The target is a DUF4387 family protein from Micromonosporaceae.

Target sequence: MSDIRSDCSTFRTRNAGAFLVSADMVFNTEEAYLKWRDSGVVNAEAIAELLRVDPATVQVIDYPSANAIKVTMPRRTVAGGPDDTDLDSAAQFVPLLSLRLP

Starting nanobody, numbered sequentially along its chain: QVQLVESGGGLVQAGGSLRLSCAASGRTSSIFGTAWFRQAPGKEREFVAAVFRDGRTDYADSVKGRFTISRDNAKNTVFLQMNSLKPEDTAVYYCAALDLTRGGGSLILTAYWGQGTQVTVSS

Computed backbone of the complex, before any changes:
């Protein structure tokens, strides 16, 4: 049994245009990446439940060459808008820190 | 390097209140937020609440209206006020300091975790 903290020490977050944010879960080793990828735990429905968004708005993309899984979803605030802060691309992904393999 | 010390846990009757504290020390300049998570025996770790440097807060649906997170910047301390406690709130509560640094065109999120404090709510 592993949790995300032990297998993935780095979440790389960014804006994906004005309306989307993304986070790369960059796994520490190829073995960790394959374990998490093959487990099926990181899927749009599970991510949407953790992040409290509509699963139809979540995209999960494998990047095997980087040992990473990318998650994309709508921003809570529009980039460059009056409520935007530098923190928005990271803050929305904080609940992903609770991910673990069964 | 950031060190976190949780305090304020204990035993309380259902309907009661507790206030948890998370005191941070060390290199805190890149800390953009603090979050609370909890884990009951045999259950998955669950997000509870977060407060960010810009003052925004976020709460899990299961605690909205009952729990309030706040920050005392002068003391580098974050509080979780827990009211109307229920037996299902029984868990070890962990705070996490959320470190954010810039890496190229993106932000790199790292978490530093406390050791946890036990909250037990009796019926």
């Amino acid at each position: 049994m592993s949790d995300i903290r032990s297998d993935c020490s780095t979440f790389r977050t960014r804006n994906a245009g004005a309306f989307l944010v993304s986070a790369d879960m960059v796994f520490n080793t190829e073995e960790a990446y394959l374990k998490w990828r093959d487990s099926g735990v990181v899927n749009a429905e599970a991510i949407a439940e953790l992040l409290r968004v509509d699963p139809a708005t979540v995209q999960v993309i494998d990047y095997p060459s980087a040992n990473a899984i990318k998650v994309t979803m709508p921003r809570r605030t529009v980039a460059g808008g009056p409520d935007d802060t530098d923190l928005d691309s990271a803050a929305q992904f904080v609940p992903l820190l609770s991910l673990r393999l069964p | 390097q950031v060190q976190l010390v949780e305090s304020g846990g204990g035993l309380v009757q259902a309907g009661g209140s507790l206030r948890l504290s998370c005191a941070a020390s060390g290199r805190t300049s890149s800390i953009f937020g603090t979050a609370w998570f909890r884990q009951a025996p045999g259950k998955e770790r669950e997000f509870v609440a977060a407060v960010f440097r810009d003052g925004r807060t976020d709460y899990a649906d299961s605690v909205k209206g009952r729990f309030t997170i706040s920050r005392d910047n002068a003391k580098n301390t974050v509080f979780l006020q827990m009211n109307s406690l229920k037996p299902e709130d029984t868990a070890v509560y962990y705070c996490a300091a959320l470190d954010l640094t810039r890496g190229g065109g993106s932000l790199i999120l790292t978490a530093y975790w406390g050791q946890g404090t036990q909250v037990t709510v009796s019926s």

All structures and effects on binding described here are computational predictions, not measurements.

The first mutant combines F32->M in CDR1 with G103->D in CDR3. F32 rests against target L87, A90 and A91, while G103 has no stable partner. The mutant is predicted to bind worse, and the starting design remains the parent. The model cannot place it reliably, but a flexible methionine may fill the nonpolar patch less well than a ring.

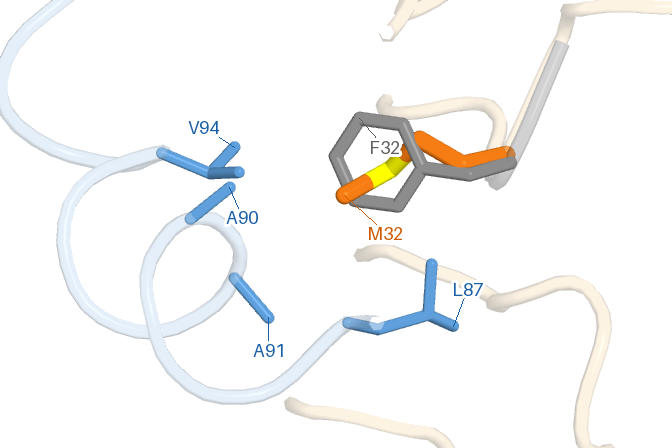
F32->M beside target L87, A90, A91 and V94, with the old side chain gray, the new one orange and target residues blue. Here and below, any dashes link polar atoms that lie close in one sampled model; the discussion ignores those that don't recur across predictions.

G105->D and L109->V both lie in CDR3. G105 grazes target R14, and L109 meets target F11 through both a backbone hydrogen bond and side-chain packing. The modelled interface is about as good as before, so the parent stays. D105 gains a salt bridge to R14, while V109 keeps the backbone bond but loses the packing. Gain and loss may cancel.

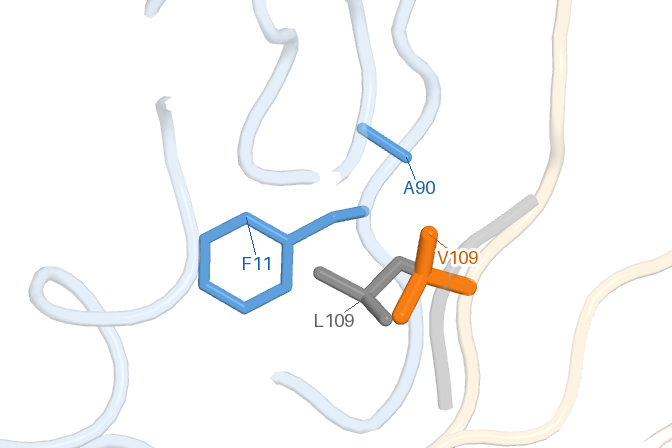
L109->V with target F11 and A90.

L98->P and L100->F replace CDR3 leucines that lean on target V94 and A90, respectively. By the model, this mutant is much less likely to bind, and it is dropped. No dependable complex emerges. Proline could distort the loop, or phenylalanine could crowd the target helix.

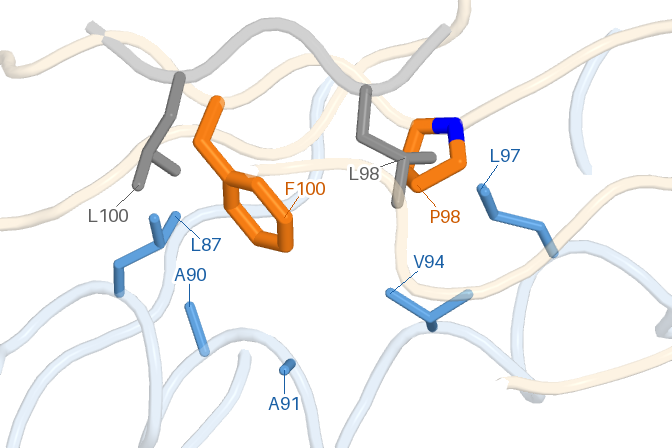
L98->P and L100->F near target L87, A90, A91, V94 and L97.

F32->I alters the contact with target L87, A90 and A91, while L107->Y changes a CDR3 residue whose backbone hydrogen-bonds to target T13. Predicted binding is worse, and neither is kept. The placement is uncertain, though a second setback on replacing F32 suggests that its flat ring matters.

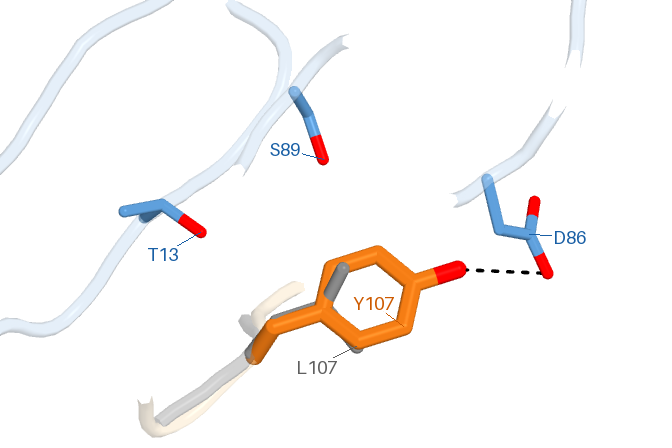
L107->Y with target T13, D86 and S89.

In CDR2, R56 forms a salt bridge with target D88, and D58 pairs with target R52 and R76. With R56->F and D58->E, the modelled interface deteriorates sharply, and the parent is retained. The model offers no trustworthy arrangement. Phenylalanine cannot supply the positive charge, and glutamate, although still acidic, may be too long for the site.

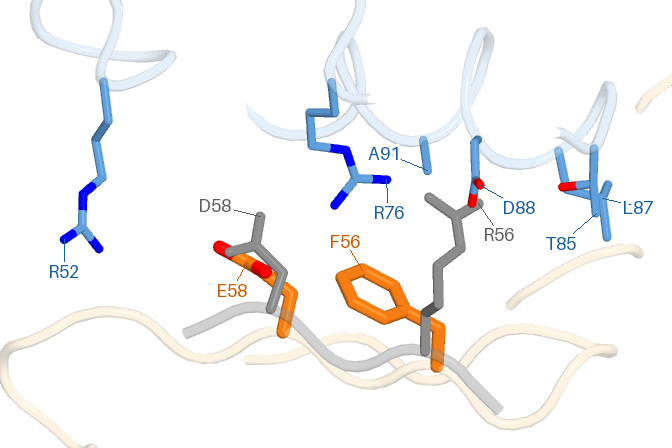
R56->F and D58->E among target R52, R76, T85, L87, D88 and A91.

The next mutant carries R53->H in CDR2 and S106->A in CDR3. R53 only brushes target L87, whereas S106 lies against target R12 and R14. Predicted binding is essentially unchanged, and the pair is not adopted. H53 sits more closely on L87, and A106 keeps contact with R14 but not R12. The serine hydroxyl appears dispensable.

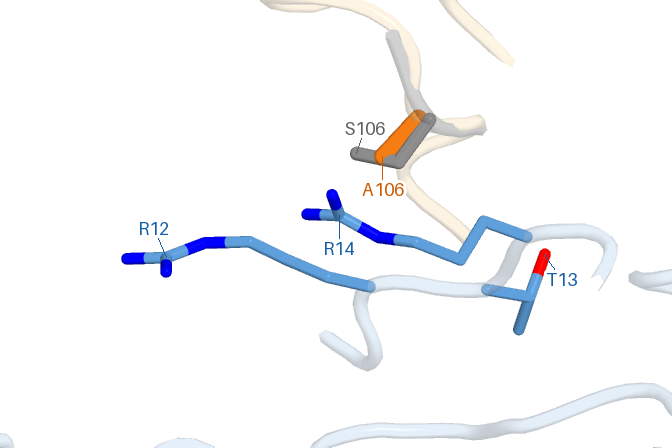
S106->A beside target R12, T13 and R14.

L107->W and L109->M change the residues whose backbones pair with target T13 and F11. The mutant is about as likely to bind as the parent, by the model, so the parent stands. Both keep their backbone pairing. W107 also touches target D86 and hydrogen-bonds to its backbone, and M109 still lies against F11. Pairing along a strand uses main-chain atoms, which probably explains the tolerance for these side chains.

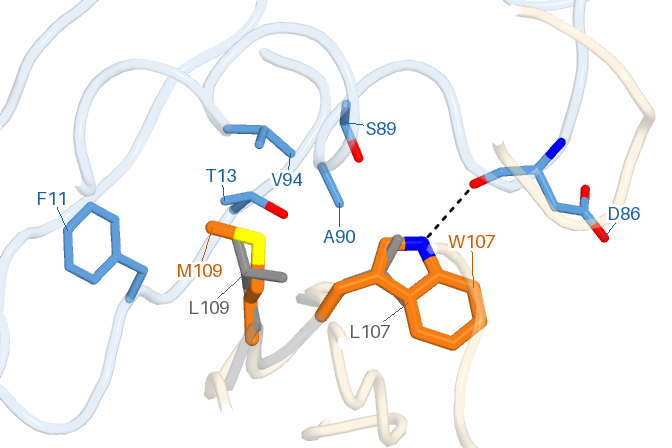
L107->W and L109->M with target F11, T13, D86, S89, A90 and V94.

R56->K changes the partner of target D88, and G103->D again places an acid where glycine has no lasting contact. This mutant is predicted to bind better and becomes the parent. K56 preserves the salt bridge and adds a hydrogen bond to the backbone of target D83. D103 forms a salt bridge with target R12, against which binder I108 now also settles. Either substitution could account for the gain, but the presence of D103 here points to F32->M as the likelier liability in the first mutant.

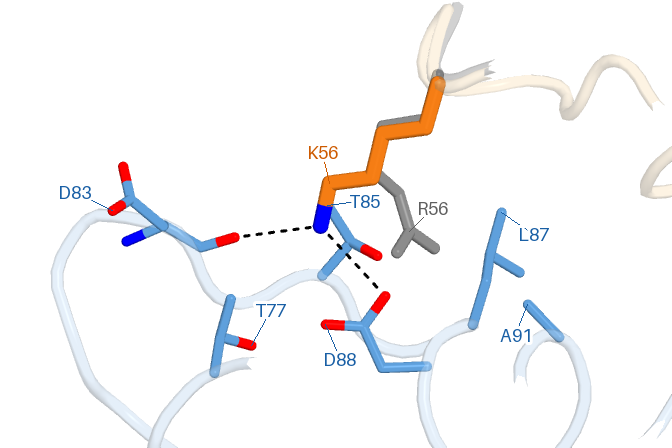
R56->K with target T77, D83, T85, L87, D88 and A91.

D58->K reverses the charge facing target R52 and R76, and L100->I reshapes the side chain on target A90. The model makes binding far less likely, and both are discarded. It finds no convincing pose, but repulsion between lysine and the arginines is a plausible cause. The effect of isoleucine cannot be separated from it.

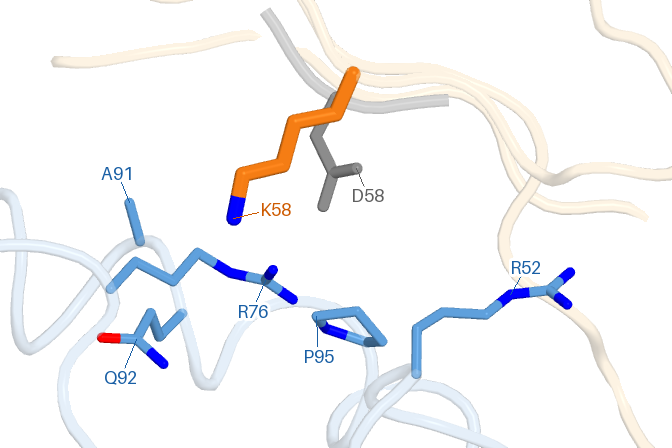
D58->K with target R52, R76, A91, Q92 and P95.

D54->S in CDR2 comes with A111->P in CDR3. D54 hydrogen-bonds to target T85 and touches T85 and L87, but also sits near the like-charged target D88. A111 only skims target L97. The modelled interface improves, and this mutant is the new parent. S54 makes no persistent contact, while P111 nestles against target R5 and L97, and binder L107 now reaches target L87. Relief of charge repulsion may outweigh the lost hydrogen bond, and the proline ring may both add packing and stiffen the loop.

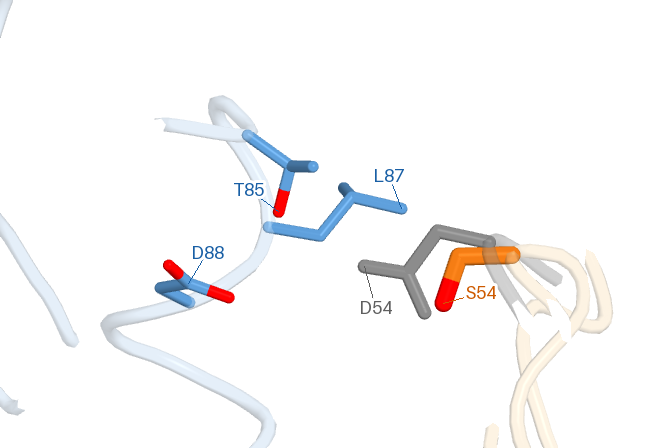
D54->S near target T85, L87 and D88.

D58->Y removes the acid paired with target R52, and S106->I enlarges the residue lying on target R12. Predicted binding is much worse, so the parent is unchanged. With no reliable structure to inspect, both the lost salt bridge and branched bulk against the target strand are suspects.

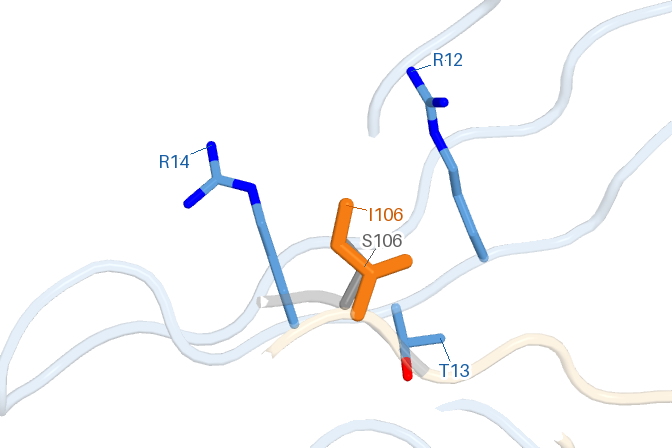
S106->I beside target R12, T13 and R14.

F32->L and D103->Q alter, respectively, the contact with target L87, A90 and A91 and the salt bridge to target R12. The modelled interface deteriorates severely, and the mutant is set aside. Its position on the target is unresolved. Glutamine lacks the charge, and leucine, like methionine and isoleucine, may be a poor stand-in for the aromatic ring.

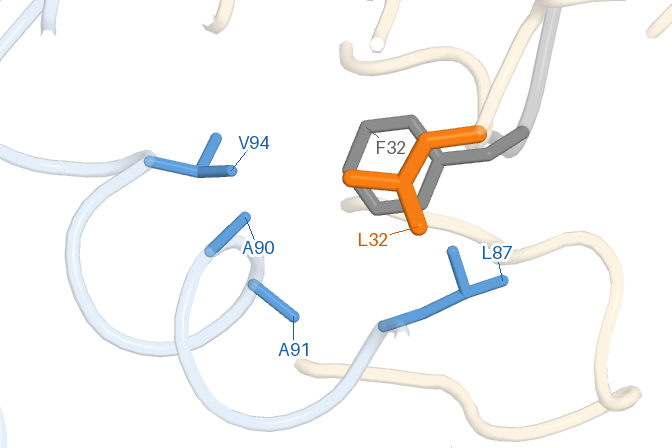
F32->L with target L87, A90, A91 and V94.

D58->H replaces the partner of target R52, while T110->V changes a CDR3 residue in marginal contact with target R5. This mutant is much less likely to bind, by the model, and is not carried forward. No credible complex is obtained. Loss of the acid fits the earlier results at position 58, although the threonine hydroxyl could matter too.

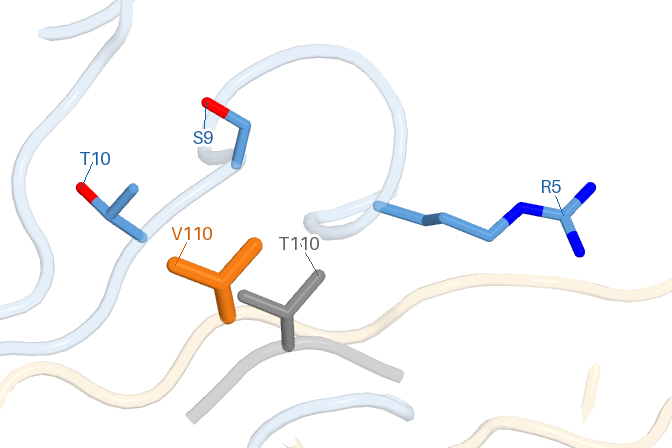
T110->V with target R5, S9 and T10.

L107->V shortens a residue that pairs with the backbone of target T13 and touches target L87. It accompanies P111->F, at the contact with target R5 and L97. The mutant is predicted to bind far worse, and the parent holds. The model gives no firm placement. Valine may reach too little of the target, or phenylalanine may not fit where the compact proline does.

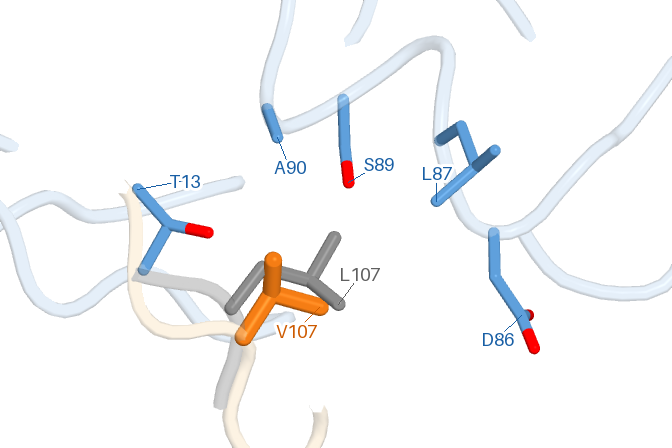
L107->V with target T13, D86, L87, S89 and A90.

D58->A strips away the carboxylate facing target R52, and L109->Q puts a polar amide in place of the leucine on target F11. Predicted binding falls steeply, and neither is retained. The binding mode is uncertain, but alanine cannot form a salt bridge, and glutamine probably suits the nonpolar surroundings of F11 poorly.

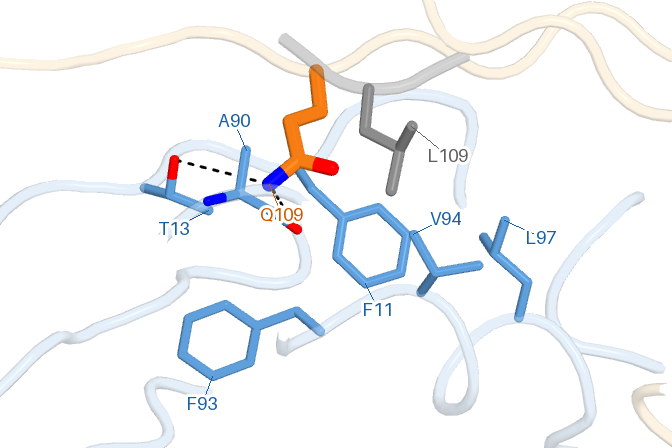
L109->Q among target F11, T13, A90, F93, V94 and L97.

L100->V and S106->G both trim CDR3. In the parent, L100 presses on target L87 and A90, and S106 on target R12. The modelled interface improves greatly, and the mutant takes over as parent. V100 and G106 make only light contact with the target, but their neighbours gain: binder D103 adds a hydrogen bond involving the backbone at target R12, and binder L109 reaches target V94. Less bulk, together with the backbone freedom of glycine, may let the whole loop seat better.

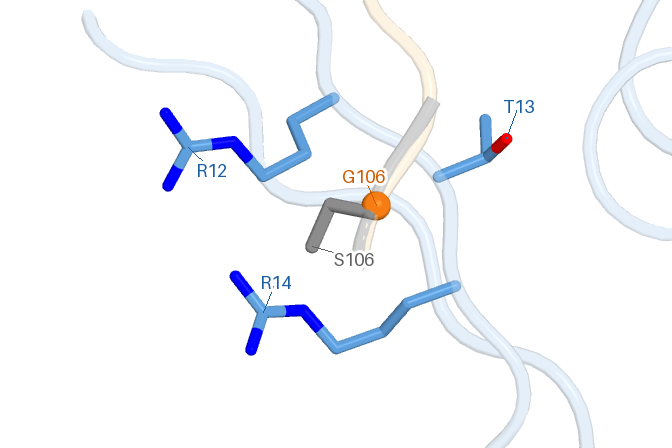
S106->G beside target R12, T13 and R14.

G106->A restores a small side chain where glycine lightly meets target R12, T13 and R14. L107->V shortens the leucine that pairs with target T13 and covers target L87 and A90. By the model, the mutant is less likely to bind, so the parent is kept. A106 contacts R12 and R14, and V107 keeps T13 and L87, but it loses A90, and binder L109 loses target V94. The added methyl may displace the loop, or valine may simply be too short.

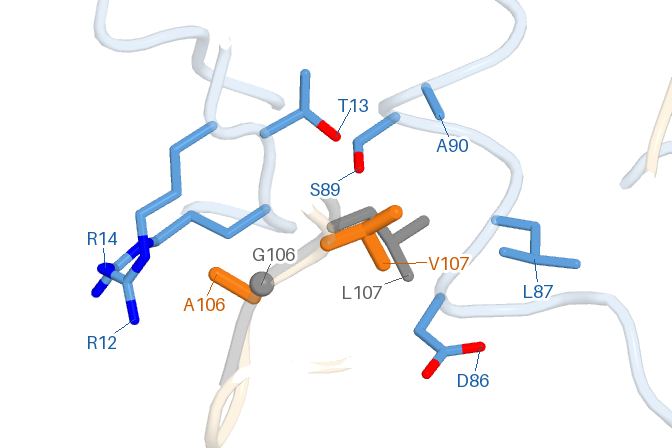
G106->A and L107->V with target R12, T13, R14, D86, L87, S89 and A90.

K56->Y and D58->W put aromatic rings in place of the lysine bound to target D83 and D88 and the aspartate bound to target R52 and R76. The mutant is predicted to bind worse and is not adopted. Y56 lies on target V78 and A79, W58 lies on target R76, Q92 and P95, and binder D61 takes up a salt bridge with R52. Meanwhile, binder L107 and L109 lose their contacts with target A90 and V94. The new packing apparently fails to repay the lost charge pairs and looser CDR3.

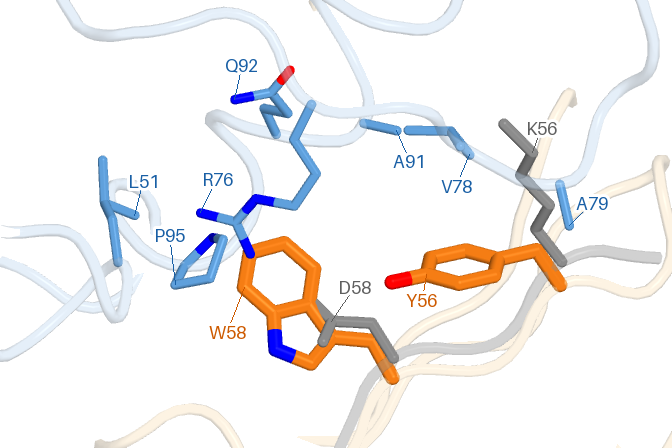
K56->Y and D58->W with target L51, R76, V78, A79, A91, Q92 and P95.

The best design overall carries D54->S, R56->K, L100->V, G103->D, S106->G and A111->P. It is predicted to bind far better than the starting nanobody, and its interface is modelled with confidence.

Final sequence: QVQLVESGGGLVQAGGSLRLSCAASGRTSSIFGTAWFRQAPGKEREFVAAVFRSGKTDYADSVKGRFTISRDNAKNTVFLQMNSLKPEDTAVYYCAALDVTRDGGGLILTPYWGQGTQVTVSS

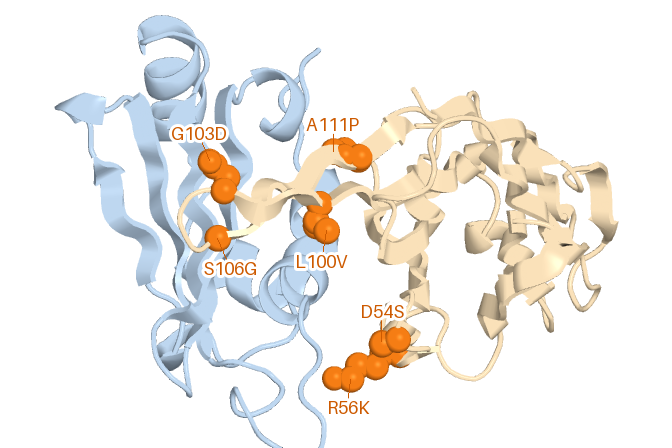
The whole final complex, with the target pale blue, the binder pale orange and side chains that differ from the start as orange spheres.

Against this target, the predictions favor a nonpolar core bordered by matched charges. Binder F32, F37, F47, F52 and L98 cover the largely helical surface formed by target L87, A90, A91, V94, P95 and L97. Binder residues 107 and 109 pair through their backbones with target T13 and F11, and leucines there also reach the nonpolar surface. The preferred charges are aspartate at binder 58 for target R52 and R76, lysine at 56 for target D88, and aspartate at 103 for target R12, with binder R102 pairing with target D86. Compact residues suit the rest of CDR3: valine at 100, glycine at 106 and proline at 111.

The predictions argue against replacing binder D58 or F32, since every mutant that does so fares worse. More tentatively, they disfavor an acid at binder 54 near target D88, bulk at 106 or 111, valine at 107 and a polar side chain at 109. Because the substitutions come in pairs, these preferences are inferences from the overall pattern and not isolated effects.